# Substitutions in a nanobody against a Flavobacteriaceae monooxygenase

The target was an antibiotic biosynthesis monooxygenase from Flavobacteriaceae, or possibly one domain of it.

Target sequence: MNNNQQVMEWAPFTIKEDVSETELLEVSKALQTDFLQNLKGFVRRELLIEADRKYIDVVYWKNMDAARRAMDEAKKSPACFAYFSLMEEADNQQPNQGVFHYQIASSY

Starting nanobody, numbered sequentially along the chain: QVQLVESGGGLVQPGGSLRLSCAASGFTLSDFAMTWVRQAPGKGPEWIATIDEDGIIDYDDSTKGRFTISRDNAKNTLYLQMTSLKPEDTALYYCAKWSDDYYGGYILLTFYRGPGTQVTVSS

A model of the two together, with the target as the first chain:
Amino acid sequence: MNNNQQVMEWAPFTIKEDVSETELLEVSKALQTDFLQNLKGFVRRELLIEADRKYIDVVYWKNMDAARRAMDEAKKSPACFAYFSLMEEADNQQPNQGVFHYQIASSY
Amino acid sequence: QVQLVESGGGLVQPGGSLRLSCAASGFTLSDFAMTWVRQAPGKGPEWIATIDEDGIIDYDDSTKGRFTISRDNAKNTLYLQMTSLKPEDTALYYCAKWSDDYYGGYILLTFYRGPGTQVTVSS
Repeated sequence: MNNNQQVMEWAPFTIKEDVSETELLEVSKALQTDFLQNLKGFVRRELLIEADRKYIDVVYWKNMDAARRAMDEAKKSPACFAYFSLMEEADNQQPNQGVFHYQIASSY
Repeated sequence: QVQLVESGGGLVQPGGSLRLSCAASGFTLSDFAMTWVRQAPGKGPEWIATIDEDGIIDYDDSTKGRFTISRDNAKNTLYLQMTSLKPEDTALYYCAKWSDDYYGGYILLTFYRGPGTQVTVSS
């Protein structure tokens, strides 16, 4: 298996009760502009509404190496800190919460 | 429940020193990457330093040599020792917990922060 397959990042989250969707979208746009847009291997992104205060950030990366580099850079990014600070903390007693990365077998 | 509470901020003269504390509860601090971040009025957040699960430390260049991150695992507390403080160091300082948990086919990246402690460097 080569490393040229695209990767889908699946990141569900809940925003804090005092955060509006308007505020989320403003900070999400800053994340796109200041962090994601210029990362090597970024392909595209959608922010999905799942339910009240629940969203899913979906990011496509050129390959797994690009996704891993993005995670390392996120730890130093002011835009990422601002974005994550809007989220309720993950419950580490519930597996499968967080950022999932899947190799894409096919696109149609 | 995860809690982070910062303390030790205050008013200090230029050239002075402060030690900030971040008391953690609800988790074992040494199991996770921990970060200090600051935010000055009207500016975006600024990364200062990270200490990871293995004790590897990384610093932002702008404060390197003046600020030291450390932890006391017995007290479950993260520290930021600040020296040679300048007016541009005036900011709200907060600690953050990073979780990089691997669950077979995915990585969980999460971020928690405390409310912060104010540092003001002024004559």

Every structure and outcome here came from computational prediction, not from measurement.

## Mutant 1

The nanobody's third binding loop, CDR3, received tryptophan in place of Tyr102, valine in place of Ile107 and arginine in place of Leu108. Tyr102 had no consistent contact, while Ile107 touched target Met71 and Leu108 touched target Gly98.

The mutant was a better predicted binder and became the parent for subsequent substitutions. Trp102 lay against target Met64, Arg68, Met71 and His101, while Arg108 only grazed target Asn92. Binder Val107 and Gly105 formed backbone hydrogen bonds with target strand residues Val99 and His101, respectively. Both the larger ring and the backbone pairing may have helped, but their effects were not separated.

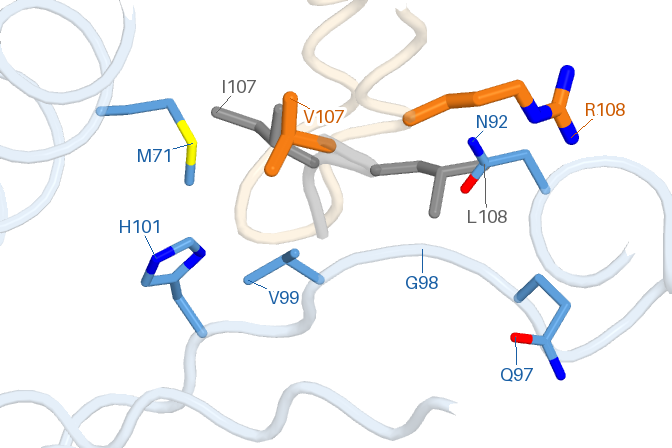
Valine in place of Ile107 and arginine in place of Leu108 near target Met71, Gly98 and Val99, with old side chains gray, new ones orange and target residues blue. In every panel, a dashed line is a polar contact in that particular model; the description keeps to bonds found in a majority of the models.

## Mutant 2

Isoleucine went in place of Trp98, a CDR3 residue resting on target Lys75 and Phe84.

This was predicted to destabilize the complex greatly, and the parent was kept. No reliable binding geometry emerged, but isoleucine probably could not cover the surface spanned by the broad indole ring.

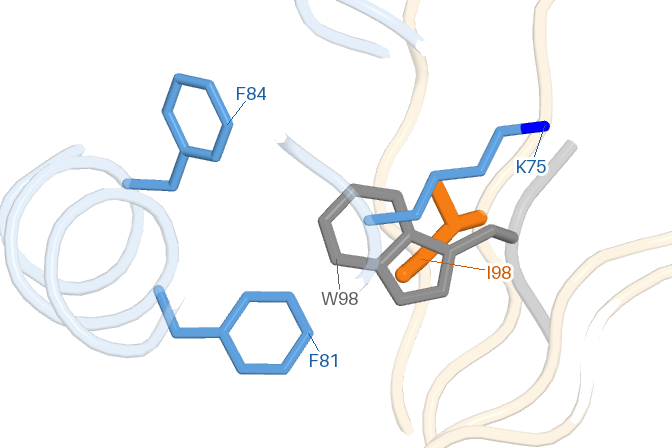
Isoleucine in place of Trp98, with target Lys75, Phe81 and Phe84.

## Mutant 3

CDR3 took tyrosine in place of Gly105, tryptophan in place of Tyr106 and alanine in place of Val107. Gly105 and Val107 had paired with the target strand. Tyr106 had touched target Gln97, Gly98 and Phe100 and hydrogen-bonded to the Gln97 backbone.

The result was a poorer predicted binder. Tyr105 met target Gln103, Trp106 kept only target Phe100, and Ala107 touched target Met71 while bonding to the Phe100 backbone. Together, the substitutions seemed to shift the loop along the strand.

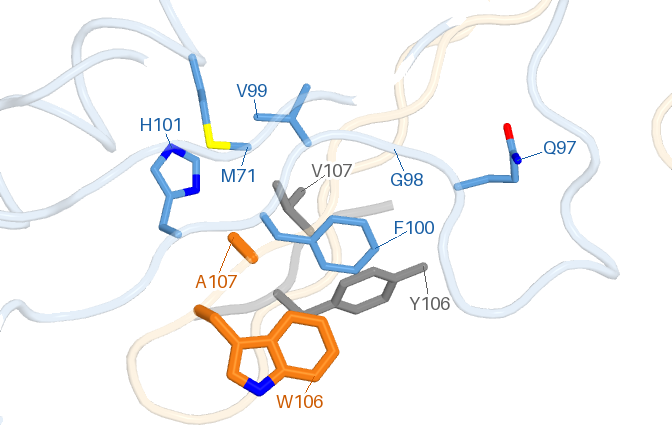
Tryptophan in place of Tyr106 and alanine in place of Val107, with target Met71 and Gln97 through His101.

## Mutant 4

Serine in place of Tyr106 changed only the residue lying over target Gln97, Gly98 and Phe100.

The substitution was predicted to destabilize the complex. Ser106 merely brushed the target's His101 and Tyr102, suggesting that a hydroxyl without the ring's reach and surface was insufficient.

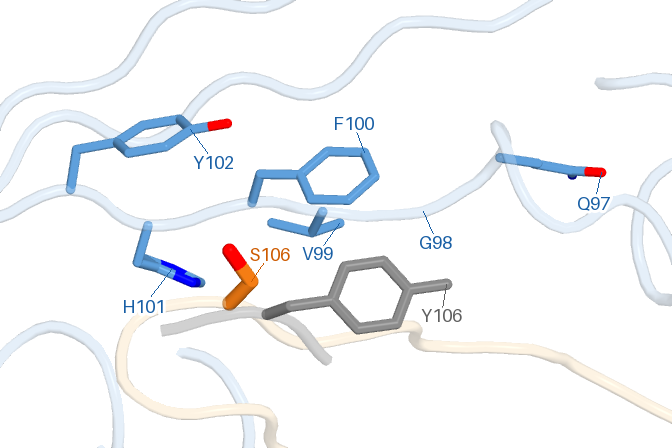
Serine in place of Tyr106, with target Gln97 through Tyr102.

## Mutant 5

Arginine was put in place of Asp100, which formed a salt bridge from CDR3 to target Lys75 but also sat near the negatively charged target Asp72.

This made a poorer predicted binder, with no dependable placement on the target. Losing the bridge and repelling Lys75 may have outweighed any attraction to Asp72.

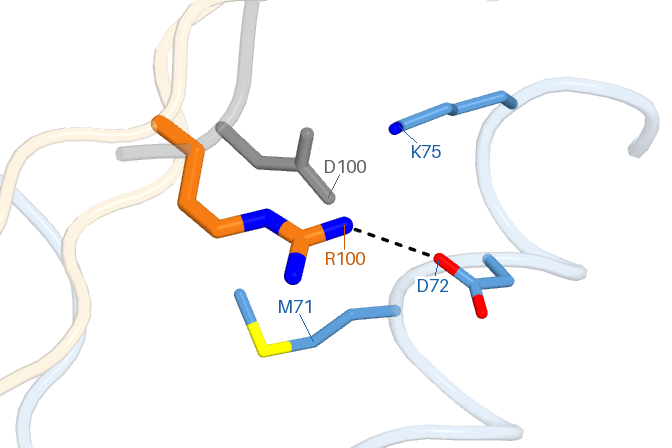
Arginine in place of Asp100, with target Met71, Asp72 and Lys75.

## Mutant 6

This mutant combined phenylalanine in place of Ile56, tryptophan in place of Tyr106 and glycine in place of Val107. Ile56, in CDR2, had no regular partner. Tyr106 covered target Gln97, Gly98 and Phe100, and Val107 paired with target Val99.

Together they were predicted to destabilize the complex. The structure was too uncertain to explain why, although glycine could have loosened the loop.

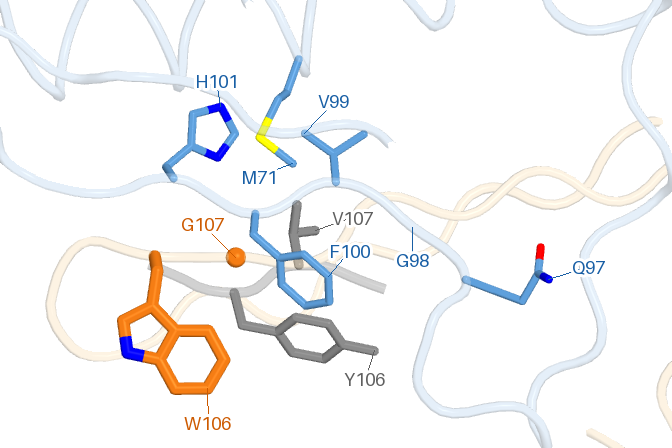
Tryptophan in place of Tyr106 and glycine in place of Val107, with target Met71 and Gln97 through His101.

## Mutant 7

Isoleucine was tried in place of Tyr106, the binder's hydrogen-bond partner for the target Gln97 backbone.

It gave a poorer predicted binder whose position was unresolved. Hydrophobicity alone apparently did not replace a flat ring with a polar tip.

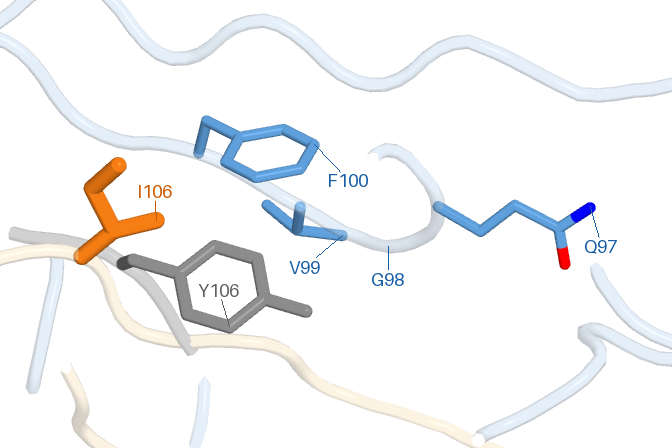
Isoleucine in place of Tyr106, with target Gln97 through Phe100.

## Mutant 8

Tyrosine in place of Ala33, in CDR1, accompanied two reversions: tyrosine in place of Trp102 and leucine in place of Arg108. Ala33 had touched target Lys75, Trp102 had covered target Met64, Arg68, Met71 and His101, and Arg108 had skimmed target Asn92.

The combination was a poorer predicted binder. Tyr33 retained target Lys75 and Leu108 regained target Gly98, but Tyr102 scarcely reached target Met71. Binder Gly105 also lost its backbone bond. Reduced packing at position 102 was a plausible cause, though not an isolated one.

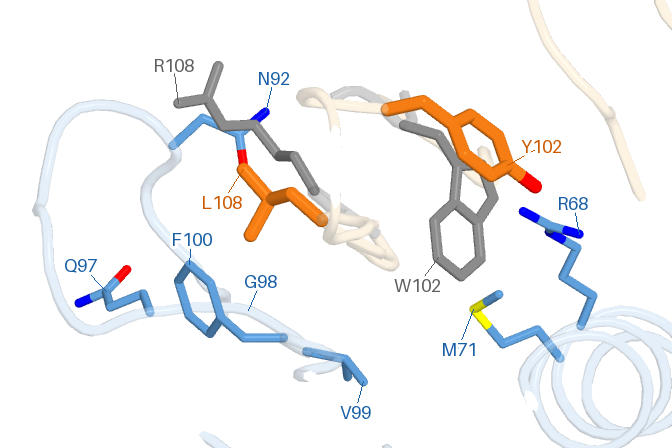
Leucine in place of Arg108 and tyrosine in place of Trp102, with target Arg68, Met71, Asn92 and Gly98.

## Mutant 9

Late in CDR3, serine went in place of Phe111, which leaned on target Phe81.

The complex was predicted to be destabilized. Ser111 made no lasting contact, and binder Gly105 lost its backbone bond. New hydrogen bonds from Arg108 to the backbones of target Asp91 and Gln97 apparently could not repay the lost aromatic packing.

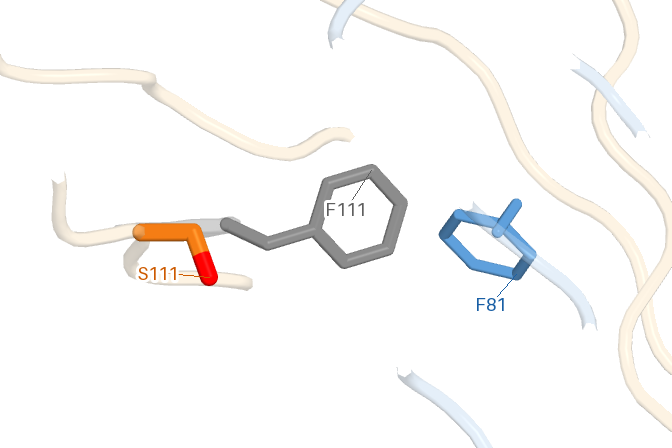
Serine in place of Phe111, with target Phe81.

## Mutant 10

Aspartate was introduced in place of Gly105, whose backbone bonded to that of target His101.

The mutant was a poorer predicted binder. Asp105 made only glancing contact with His101, and the bond was gone. As the loop lay in this parent, it may not have accommodated both the side chain and the bond.

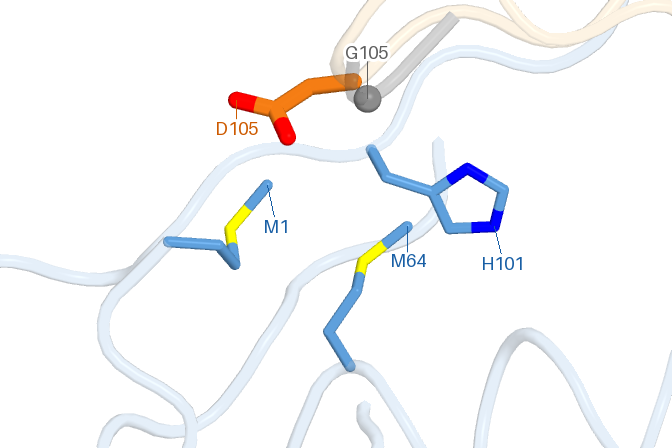
Aspartate in place of Gly105, with target Met1, Met64 and His101.

## Mutant 11

CDR3 received lysine in place of Leu109, which nestled against target Met71 and Phe84.

Lysine was predicted to destabilize the complex, and no trustworthy arrangement was found. Burying a charge among nonpolar side chains was probably costly.

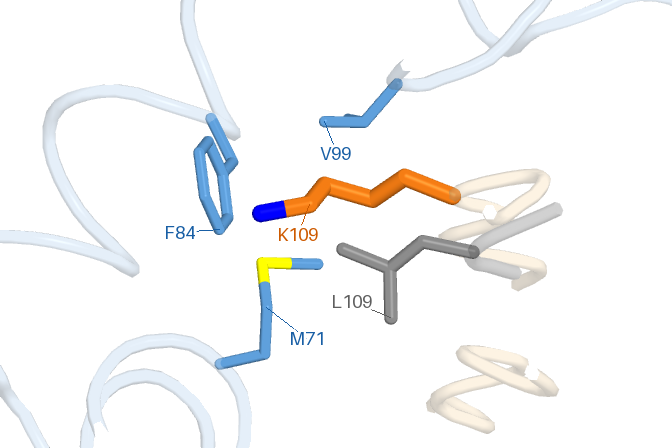
Lysine in place of Leu109, with target Met71, Phe84 and Val99.

## Mutant 12

Valine stood in place of Tyr106, the ring adjoining target Gln97, Gly98 and Phe100.

A poorer predicted binder resulted, with uncertain contacts. Like isoleucine, valine presumably lacked the shape and hydrogen-bonding group for this site.

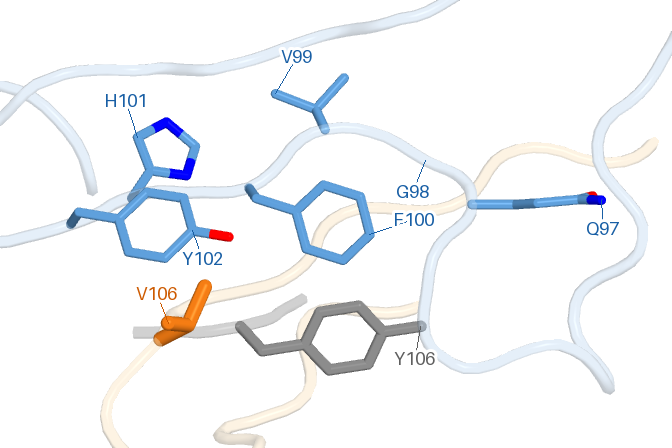
Valine in place of Tyr106, with target Gln97 through Tyr102.

## Mutant 13

Histidine went in place of Asp100, the acidic residue near target Asp72 and Lys75.

This was predicted to destabilize the complex and left its geometry unclear. Since mostly neutral histidine and positive arginine both fell short, the salt bridge to Lys75 seemed to matter more than repulsion from Asp72.

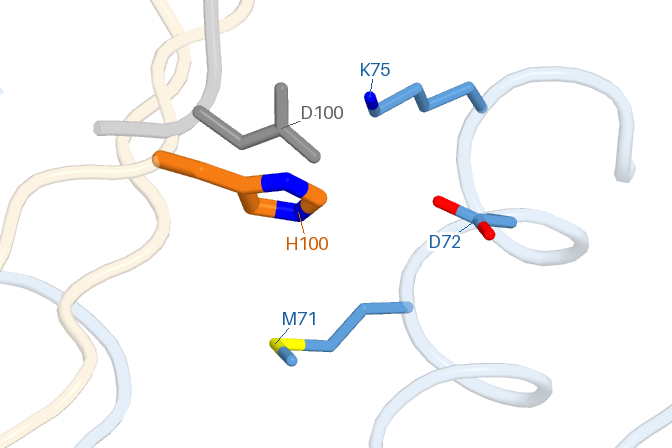
Histidine in place of Asp100, with target Met71, Asp72 and Lys75.

## Mutant 14

Phenylalanine in place of Tyr106 kept the ring but omitted the hydroxyl that bonded to the target Gln97 backbone.

Even this gave a poorer predicted binder. Phe106 only grazed target His101, binder Arg108 moved onto target Phe100, and binder Gly105 and Val107 lost their backbone bonds. The hydroxyl may therefore have helped align the surrounding loop.

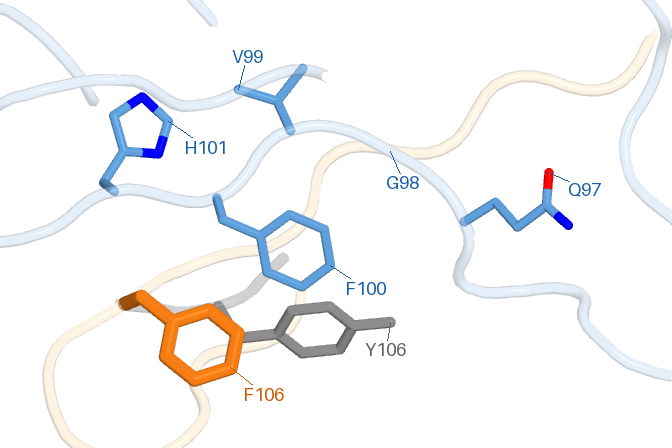
Phenylalanine in place of Tyr106, with target Gln97 through His101.

## Mutant 15

Phenylalanine was put in place of Leu109, beside target Met71 and Phe84.

The substitution was predicted to stabilize the complex, and this mutant became the parent. Phe109 kept both partners, added target Ala74, Lys75 and Val99, and bonded to the Val99 backbone. The larger ring probably filled the hydrophobic site more fully.

The strand pairing also shifted. Binder Val107 left target Val99 to bond with His101, which Gly105 released, while binder Arg108 reached target Phe100 and the Gln97 backbone.

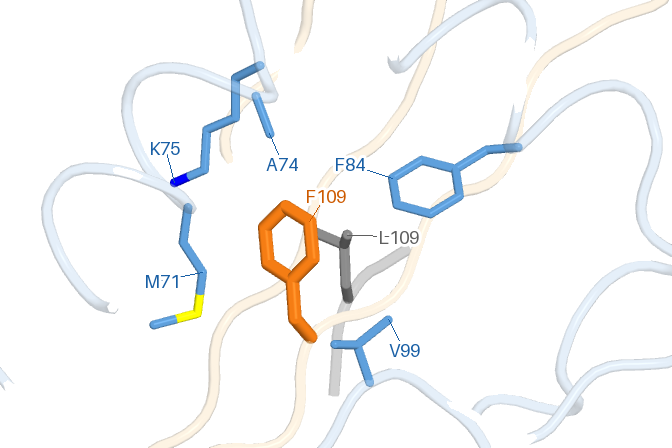
Phenylalanine in place of Leu109, with target Met71, Ala74, Lys75, Phe84 and Val99.

## Mutant 16

Proline was tried in place of Trp102, which lay across target helix residues Met64, Arg68 and Met71.

The mutant was a far poorer predicted binder. Pro102 had no stable contact, and binder Tyr106 lost target Phe100. Removing the indole likely cost substantial packing, and proline's constrained backbone may also have distorted CDR3.

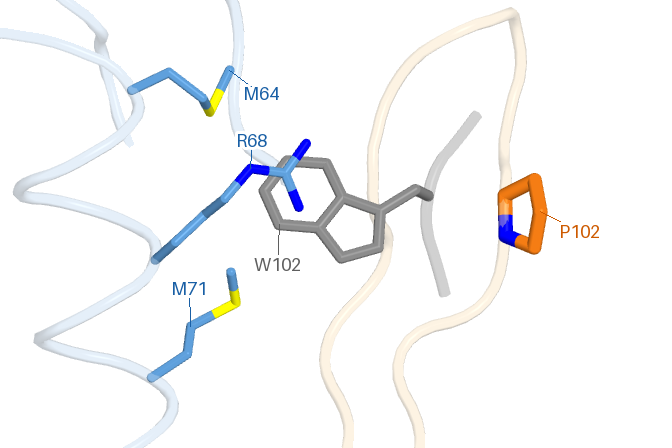
Proline in place of Trp102, with target Met64, Arg68 and Met71.

## Mutant 17

Valine went in place of Phe109, which contacted target Met71, Ala74, Lys75, Phe84 and Val99.

The change was predicted to destabilize the complex. Val109 preserved the backbone bond to target Val99 but packed only against Met71, supporting the inference that this site rewarded hydrophobic bulk.

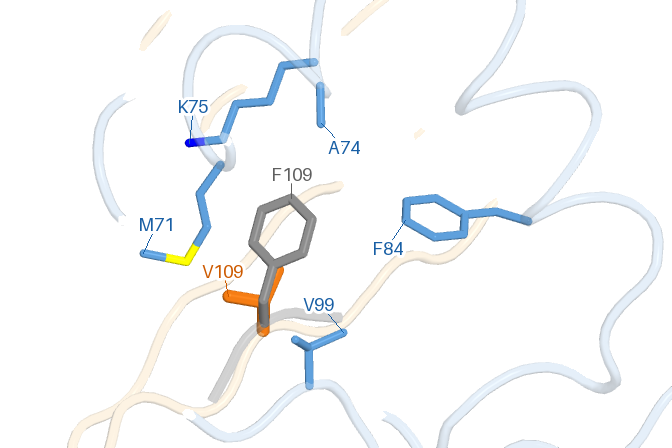
Valine in place of Phe109, with target Met71, Ala74, Lys75, Phe84 and Val99.

## Mutant 18

The binder received valine in place of Phe111, which in this parent touched target Phe81 and Phe84.

A much poorer predicted binder emerged. Val111 reached only Phe84, and the binder's framework residue Pro45 lost target Pro78. As with serine, the smaller side chain seemed unable to replace the ring against Phe81.

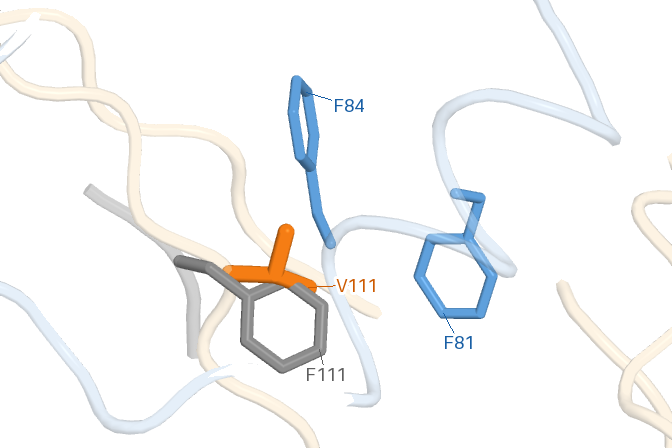
Valine in place of Phe111, with target Phe81 and Phe84 and the old binder overlaid on the new pose.

## Mutant 19

Aspartate was again put in place of Gly105, which now only brushed the target's His101, Tyr102 and Gln103.

This time it gave a better predicted binder and was kept. Asp105 rested against target His101 and hydrogen-bonded to it through its backbone, while binder Val107 gave up its own bond there. Binder Trp102 regained His101, the Gly104 backbone bonded to target Arg68, and Tyr106 bonded to the target Pro95 backbone.

The parent differed from that of mutant 10 only by Phe109, which had already freed Gly105 from its backbone bond. Aspartate may thus have had less to disrupt. With no salt bridge evident, the gain seemed to come from loop positioning.

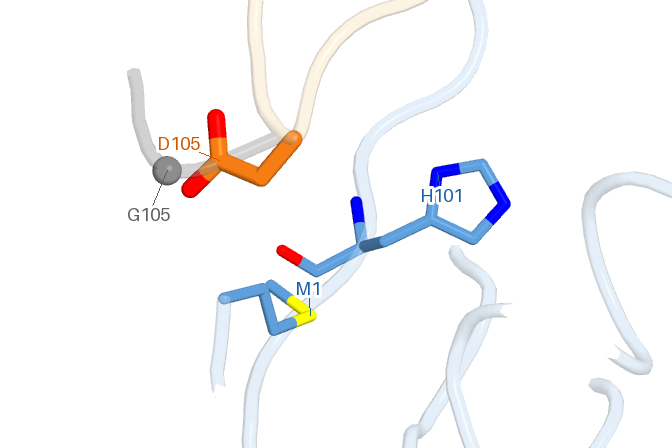
Aspartate in place of Gly105, with target Met1 and His101.

## The resulting design and the target's preferences

Mutant 19 was the best overall: QVQLVESGGGLVQPGGSLRLSCAASGFTLSDFAMTWVRQAPGKGPEWIATIDEDGIIDYDDSTKGRFTISRDNAKNTLYLQMTSLKPEDTALYYCAKWSDDWYGDYVRFTFYRGPGTQVTVSS

It carried Trp102, Asp105, Val107, Arg108 and Phe109, and was a far better predicted binder than the starting nanobody, with a confidently modelled interface.

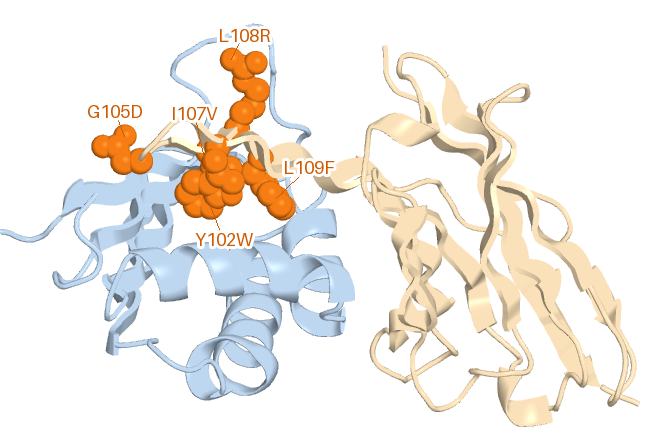
The final complex, with the target pale blue, the binder pale orange and side chains that differ from the start as orange spheres.

The predictions favored large aromatic side chains against the target's helices: binder Trp98 on Lys75 and Phe84, Trp102 on Met64, Arg68 and Met71, Phe109 on Met71 and Phe84, and Phe111 on Phe81 and Phe84. Binder framework residues Val37 and Pro45 also met target Phe81, and Asp58 in CDR2 formed a salt bridge with target Lys76, although none of these three was varied.

Among polar contacts, the predictions favored binder Asp100 opposite target Lys75, tyrosine at binder position 106, and backbone pairing of binder residues 105 and 107 with target His101 and Val99. They disfavored shrinking the aromatic anchors, placing a positive charge at binder position 100 or 109, and removing the Tyr106 hydroxyl. Aspartate at binder position 105 was favored only alongside Phe109.